A nanobody against a bacterial DUF7662 domain

Look first at a histidine near the end of a short helix, with acidic residues on one side and exposed backbone carbonyls on the other. It belongs to our target, a bacterial DUF7662 domain-containing protein. Every structure and binding outcome here is computed, and none is measured.

The target: MGKYGLLADYLRHAASPVSMTFDEIDHLVGGLPASARRHRAWWANEADGRHVQARAWVQAGWRVGDVSLTQERVRFARASATDA

The starting nanobody: QVQLVESGGGLVQAGGSLRLSCAASGFTISDYINRWYRQAPGKEREWVAAIMPRSSSTYYADSVKGRFTISRDNAKNTVYLQMNSLKPEDTAVYYCNVLRLGPGGRIDDYWGQGTQVTVSA

Predicted starting complex, target first:
Amino acid sequence: MGKYGLLADYLRHAASPVSMTFDEIDHLVGGLPASARRHRAWWANEADGRHVQARAWVQAGWRVGDVSLTQERVRFARASATDA
Amino acid sequence: QVQLVESGGGLVQAGGSLRLSCAASGFTISDYINRWYRQAPGKEREWVAAIMPRSSSTYYADSVKGRFTISRDNAKNTVYLQMNSLKPEDTAVYYCNVLRLGPGGRIDDYWGQGTQVTVSA
Repeated sequence: MGKYGLLADYLRHAASPVSMTFDEIDHLVGGLPASARRHRAWWANEADGRHVQARAWVQAGWRVGDVSLTQERVRFARASATDA
Repeated sequence: QVQLVESGGGLVQAGGSLRLSCAASGFTISDYINRWYRQAPGKEREWVAAIMPRSSSTYYADSVKGRFTISRDNAKNTVYLQMNSLKPEDTAVYYCNVLRLGPGGRIDDYWGQGTQVTVSA
């Protein structure tokens, strides 16, 4: 899981939903890559093994619901049985 | 006033052990995510281990799993890193860090000044 395991564990202890800024995530994981700040696709909920960041939050039962590159923030929510 | 003071670094032969301490003052360490980082000469600082607030949940970088153990003593307001089976590639300055994400986007991210660990072949 690497450094993104810290994000996953933070979410496991959080109430849904969680809105976080890119700076908060950067501090939490010890370095958010430039691609995360430039590309909406970095935040996609693809847990296919190439996207270790997405694997971390998806395996913890969370999904990205919204991302704003302009406001530099992302919203996570727990996946429910109805929302997947 | 917030302060983190690392200690326990030194020179050790490969295969040896060291225990690092990080004593905190000015805040309650168990309210924060407590982390260890390290930085070798000419390299970027890397995360090593973390222990979550008010929790026994611990996390480790792959390079140290099975060899390093992070722990916290709340009565002493101190975090430890037990380092076993040390290798020359573990040579670095080790930094204690605490993080709390507060309301309104507040980020409390504090660092110690570091302690040198040198592992000789």

Numbering is sequential along each chain, rather than by an antibody scheme. Swaps are always in the binder, and each mutant is compared with the current lead, initially this starting nanobody.

1. We begin with Arg35Tyr/Leu101Asn/Ile107Leu. Arg35, in CDR1, hydrogen-bonds to the backbone of target His27 and Leu28. In CDR3, Leu101 rests on target Tyr10 and Glu24, and Ile107 on target Asp23, Glu24 and His27. Think of this mutant as a large predicted downgrade to binding. No reliable pose emerges, so we can only infer that losing a positive charge at the helix end, or nonpolar packing, hurts.

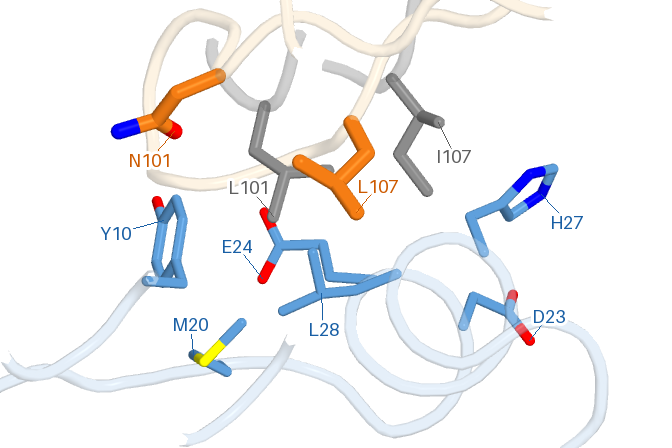
Ile107Leu and Leu101Asn on the lead's pose near target Tyr10, Glu24 and His27, with old side chains gray, new ones orange and target residues blue. Throughout, dashed lines are the polar contacts of just the one model drawn; the description keeps to bonds found in a majority of the models.

2. Arg35Trp/Leu101Phe puts aromatic rings in place of that backbone-bonding arginine and the leucine against target Tyr10. Modeling suggests that the binder loses much of its affinity. Its placement is uncertain. Phenylalanine stays hydrophobic, but either ring may be too bulky.

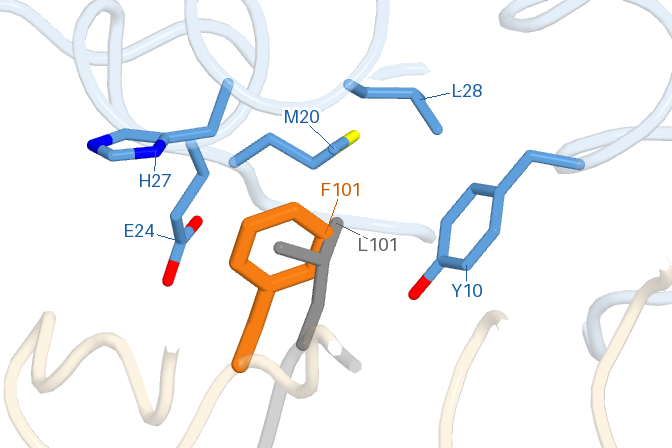
Leu101Phe beside target Tyr10, Glu24 and Leu28.

3. Arg35Trp/Ile107Lys replaces the same arginine, along with the isoleucine lying across target Asp23, Glu24 and His27. As a result, predicted affinity falls sharply, and the complex cannot be placed confidently. Lysine might seem suited to those acids, but any benefit fails to offset the combined changes.

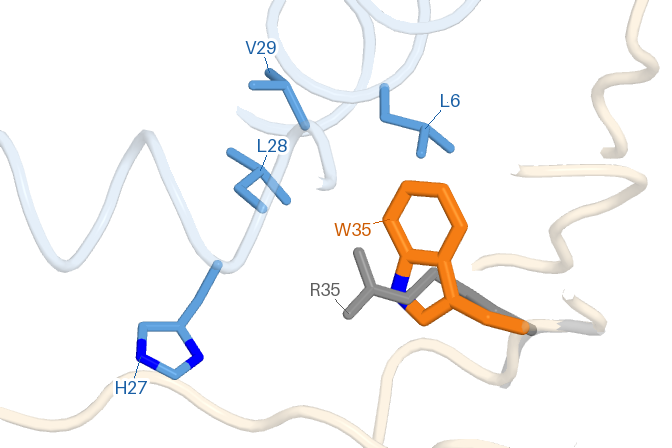
Arg35Trp on the lead's pose, near target His27, Leu28 and Val29.

4. Leu99Phe/Ile107Tyr enlarges two CDR3 residues flanking target His27; Leu99 also touches target Leu28. The predicted outcome is a severe loss of binding, with no trustworthy pose. Arg35 is intact here, so CDR3 changes alone can be costly, perhaps through crowding against the helix.

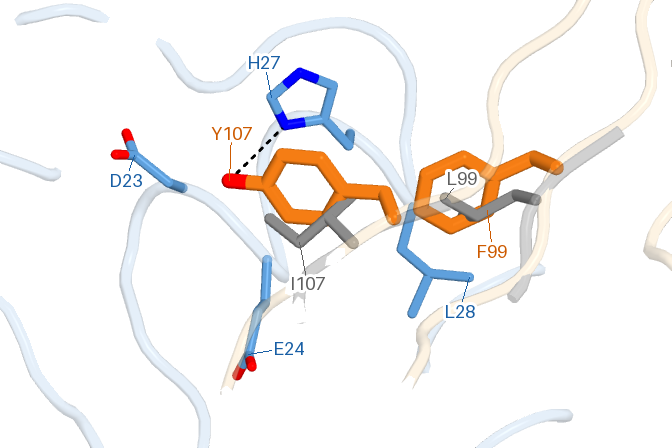
Ile107Tyr and Leu99Phe near target Asp23, Glu24, His27 and Leu28.

5. Next comes Met52Arg/Asp109His. Met52, in CDR2, lies against target Asp9 and Tyr10, while Asp109, in CDR3, meets target His27. Think of this pair as a steep downgrade in modeled binding. No dependable arrangement appears. Arginine could pair with target Asp9 but might be repelled by target Arg12, and the histidine loses an acidic neighbor.

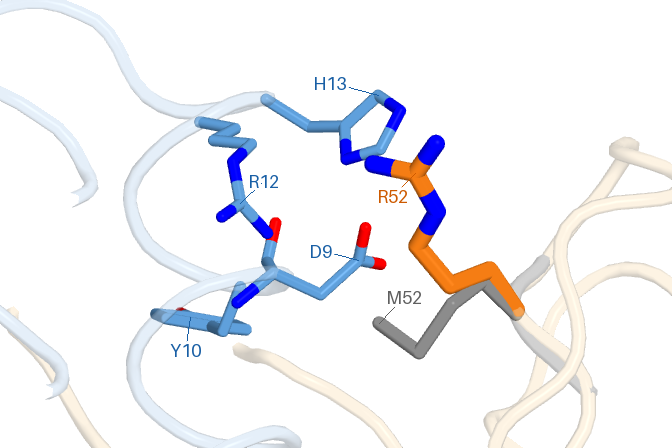
Met52Arg on the lead's pose, near target Asp9, Tyr10 and Arg12.

6. Met52Lys/Leu101Asn/Ile107Tyr changes both the methionine and leucine on target Tyr10, plus the isoleucine on target His27. Modeling suggests a major drop in affinity and leaves the pose unresolved. All three side chains become more polar, plausibly weakening the nonpolar packing.

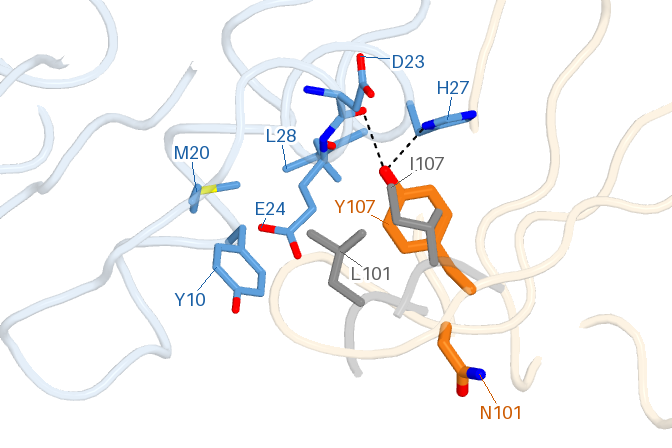
Ile107Tyr and Leu101Asn near target Tyr10, Glu24 and His27.

7. Arg35Gln/Leu101Gln brings neutral amides to the backbone contact at target His27 and Leu28 and to the packing at target Tyr10 and Glu24. As a result, much of the predicted affinity is lost, and no convincing complex forms. Glutamine can donate hydrogen bonds, but it lacks both arginine's charge and leucine's hydrophobicity; either could matter.

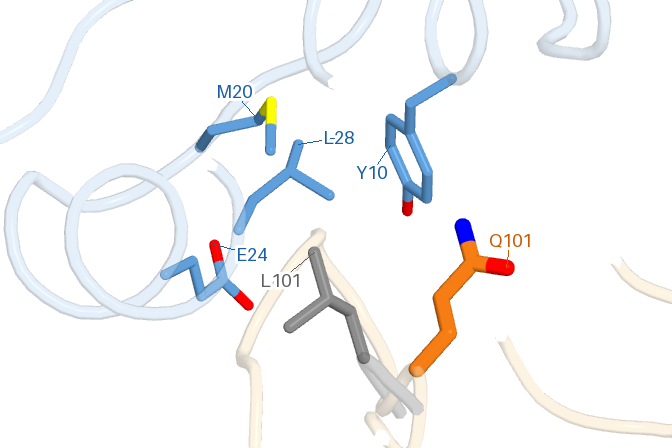
Leu101Gln on the lead's pose, near target Tyr10, Glu24 and Leu28.

8. Now consider Met52Leu/Tyr59Phe/Ile107Leu. Tyr59, in CDR2, hydrogen-bonds to target Asp9 and Arg12; Met52 touches target Asp9 and Tyr10, and Ile107 the helix bearing His27. The computed outcome is a heavy loss of binding, without a settled pose. Even conservative swaps remove things: here, tyrosine's hydroxyl and the exact shapes of two packing residues. We cannot separate their effects.

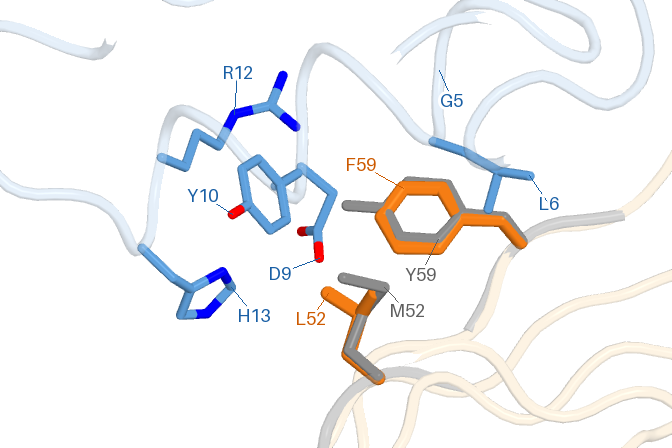
Tyr59Phe and Met52Leu on the lead's pose, near target Asp9, Tyr10 and Arg12.

9. Met52Asn/Gly105Tyr/Ile107His alters those same two packing residues and a CDR3 glycine that only grazes target Glu24. Think of it as a large downgrade to expected binding. The pose is unreliable. Polar replacements at 52 and 107 could explain this, so we learn little about position 105 itself.

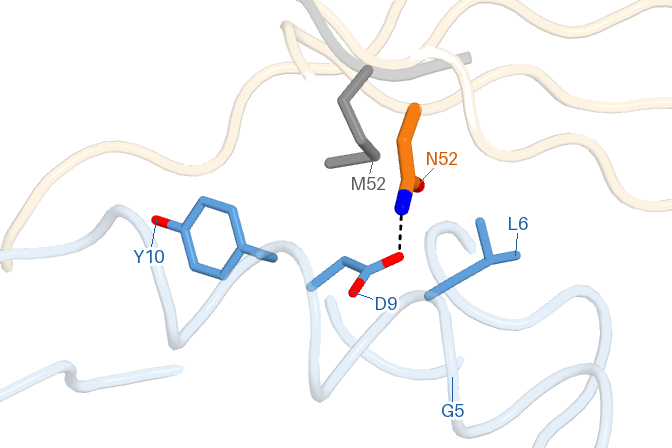
Met52Asn near target Leu6, Asp9 and Tyr10.

10. In Ile33Thr/Asp109Thr, the CDR1 isoleucine brushes target Tyr10 and Leu28, and the aspartate sits against target His27. Modeling suggests that the binder loses affinity, though less drastically than in earlier mutants. Again the placement is doubtful. Threonine offers less nonpolar surface at 33 and no charge at 109.

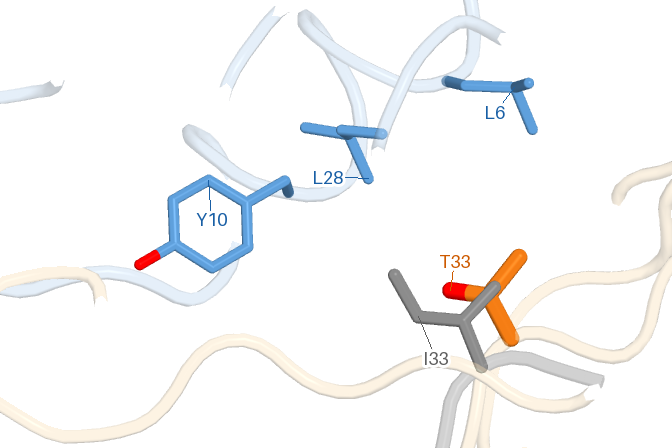
Ile33Thr near target Leu6, Tyr10 and Leu28.

11. Ser55Lys/Leu99Pro/Gly102Pro replaces a CDR2 serine skimming target His13, the leucine on target His27 and Leu28, and a CDR3 glycine just reaching target Glu24. As a result, predicted affinity drops steeply, and no credible pose remains. Two prolines may distort CDR3, besides removing the leucine's packing.

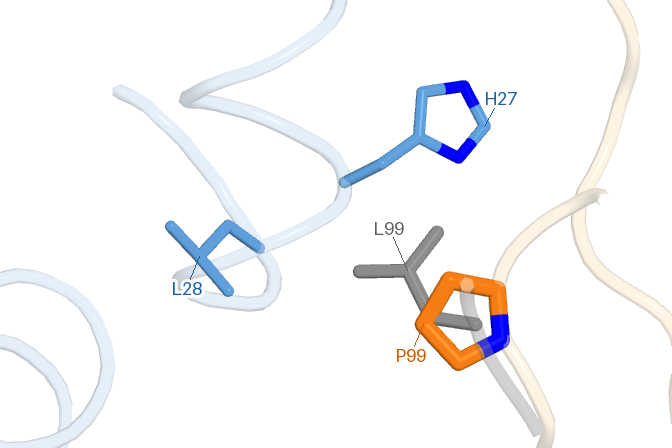
Leu99Pro on the lead's pose, beside target His27 and Leu28.

12. Ala50Pro/Gly102Ser changes two marginal contacts, with target Leu6 from CDR2 and target Glu24 from CDR3. The predicted outcome is a gain in binding, and we carry both swaps into the current lead. Pro50 packs against target Leu6, while Ser102 still only grazes Glu24. Binder Ser55 gains a hydrogen bond to target His13, and binder Tyr59 shifts its packing from target Asp9 to Gly5. A snugger fit may contribute, but neither swap is tested alone.

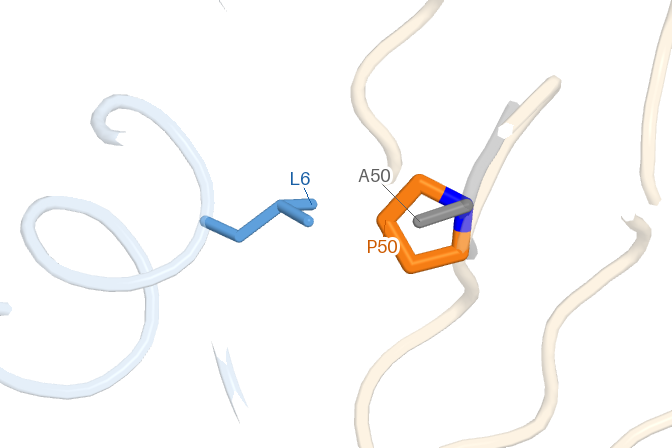
Ala50Pro beside target Leu6.

13. Pro50Ile/Asp109Leu replaces that proline on target Leu6 and the aspartate, which in this lead also hydrogen-bonds to target His27. Think of this as a major predicted downgrade. The model finds no secure pose. Isoleucine may overfill the space at 50, and leucine's side chain cannot hydrogen-bond.

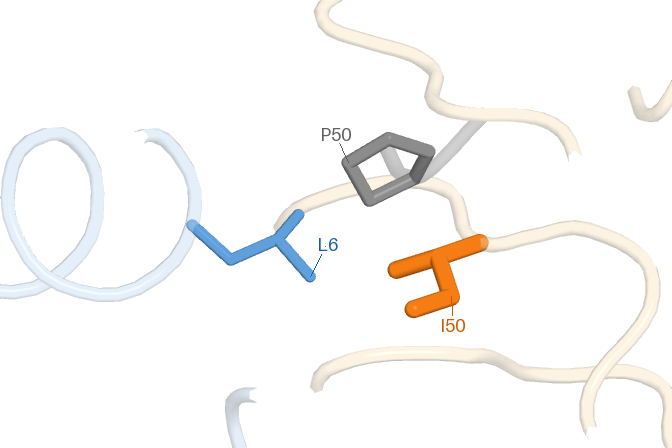
Pro50Ile beside target Leu6.

14. Take Ile33Leu/Ser57Ala/Leu99Val. In the current lead, Ile33 contacts target Tyr10, Ser57 in CDR2 hydrogen-bonds to target Asp9, and Leu99 covers target His27 and Leu28. Modeling suggests a large loss of affinity, with the pose undetermined. A missing hydroxyl, altered branching and shorter reach could each contribute.

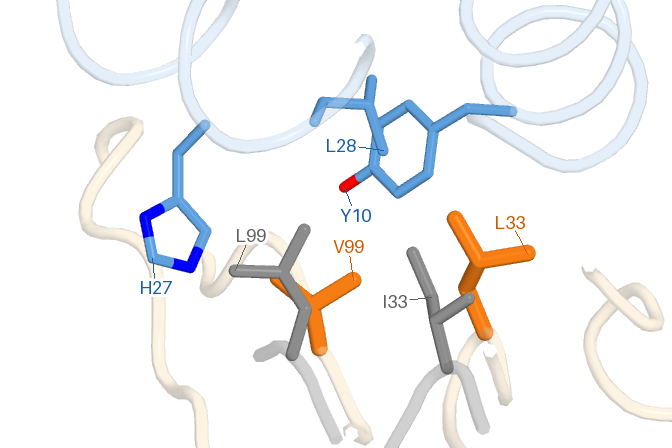
Leu99Val and Ile33Leu near target Tyr10, His27 and Leu28.

15. Arg35Lys/Pro50Ala/Gly105Asn changes the arginine on the backbone of target His27 and Leu28, the proline on target Leu6, and the glycine near target Glu24. As a result, predicted affinity is gained, and this becomes the current lead. Lys35 keeps the backbone bonds, suggesting that a long cation suits these carbonyls, and the restored Ala50 still packs on Leu6. Asn105 lies against target Thr21 and Glu24 and hydrogen-bonds to target Glu24 and Arg73, its amide able to both donate and accept. Binder Tyr59 bonds to and packs on target Asp9, and binder Leu101 reaches target Leu28, although binder Ser55 loses its bond to target His13. Asn105 is a plausible contributor, but the credit belongs to the combination.

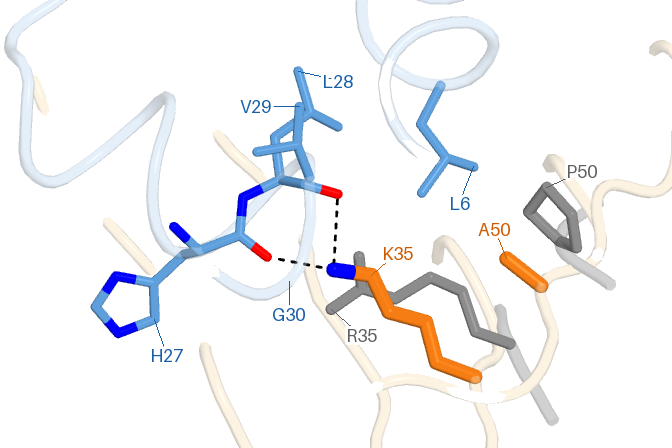
Arg35Lys and Pro50Ala near target Leu6, His27 and Leu28.

16. Ser102Tyr/Ile107Asn/Asp109Tyr replaces the serine grazing target Glu24, the isoleucine spanning target Asp23, Glu24 and His27, and the aspartate bonded to that histidine. The predicted outcome is a loss of binding. Tyr102 makes no lasting contact, Asn107 touches and bonds to Glu24 alone, and Tyr109 packs on His27 without a hydrogen bond. Binder Asn105 also loses target Thr21 and Glu24. The new bond apparently cannot repay these losses.

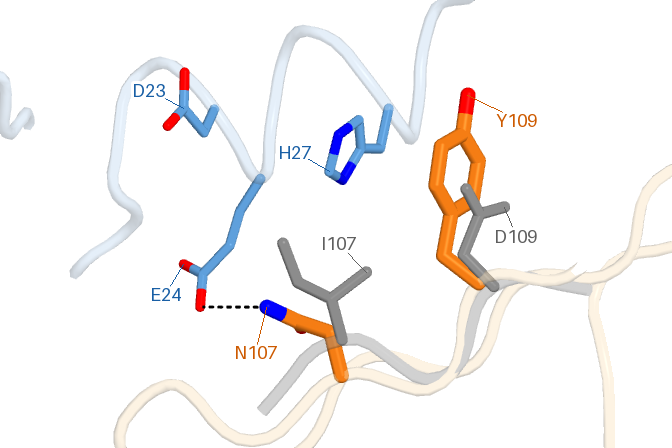
Ile107Asn and Asp109Tyr near target Asp23, Glu24 and His27.

The best design overall is mutant 15, carrying Arg35Lys/Gly102Ser/Gly105Asn relative to the start. It is predicted to bind far better than the starting nanobody, with moderate confidence in the interface.

Its sequence: QVQLVESGGGLVQAGGSLRLSCAASGFTISDYINKWYRQAPGKEREWVAAIMPRSSSTYYADSVKGRFTISRDNAKNTVYLQMNSLKPEDTAVYYCNVLRLSPGNRIDDYWGQGTQVTVSA

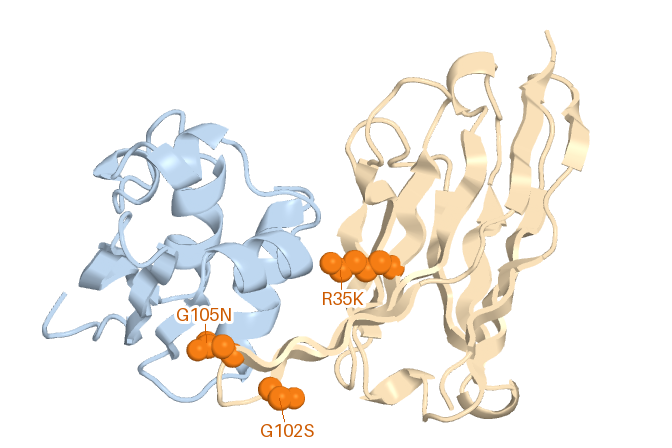
The final complex, with the target pale blue, the binder pale orange and side chains that differ from the start as orange spheres.

So what does this target want? The predictions favor lysine or arginine at binder position 35, against the backbone of target His27 and Leu28. They favor aliphatic packing from binder Leu99, Leu101 and Ile107 along that helix, Asp109 bonded to the histidine, and Asn105 bridging target Glu24 and Arg73. On the other helix, they favor binder Met52 and Tyr59 at target Asp9, with a compact alanine or proline at 50 against target Leu6. Framework Trp47 covers target Gly2, Lys3 and Leu6, and framework Tyr37 meets target Gly30, though neither is varied here.

The predictions disfavor mutants that remove the charge at 35 or 109, strip the hydroxyls facing target Asp9, or make the aliphatic contacts aromatic, polar or even subtly different in shape. Since the swaps always come in groups, treat each single-position preference as an inference.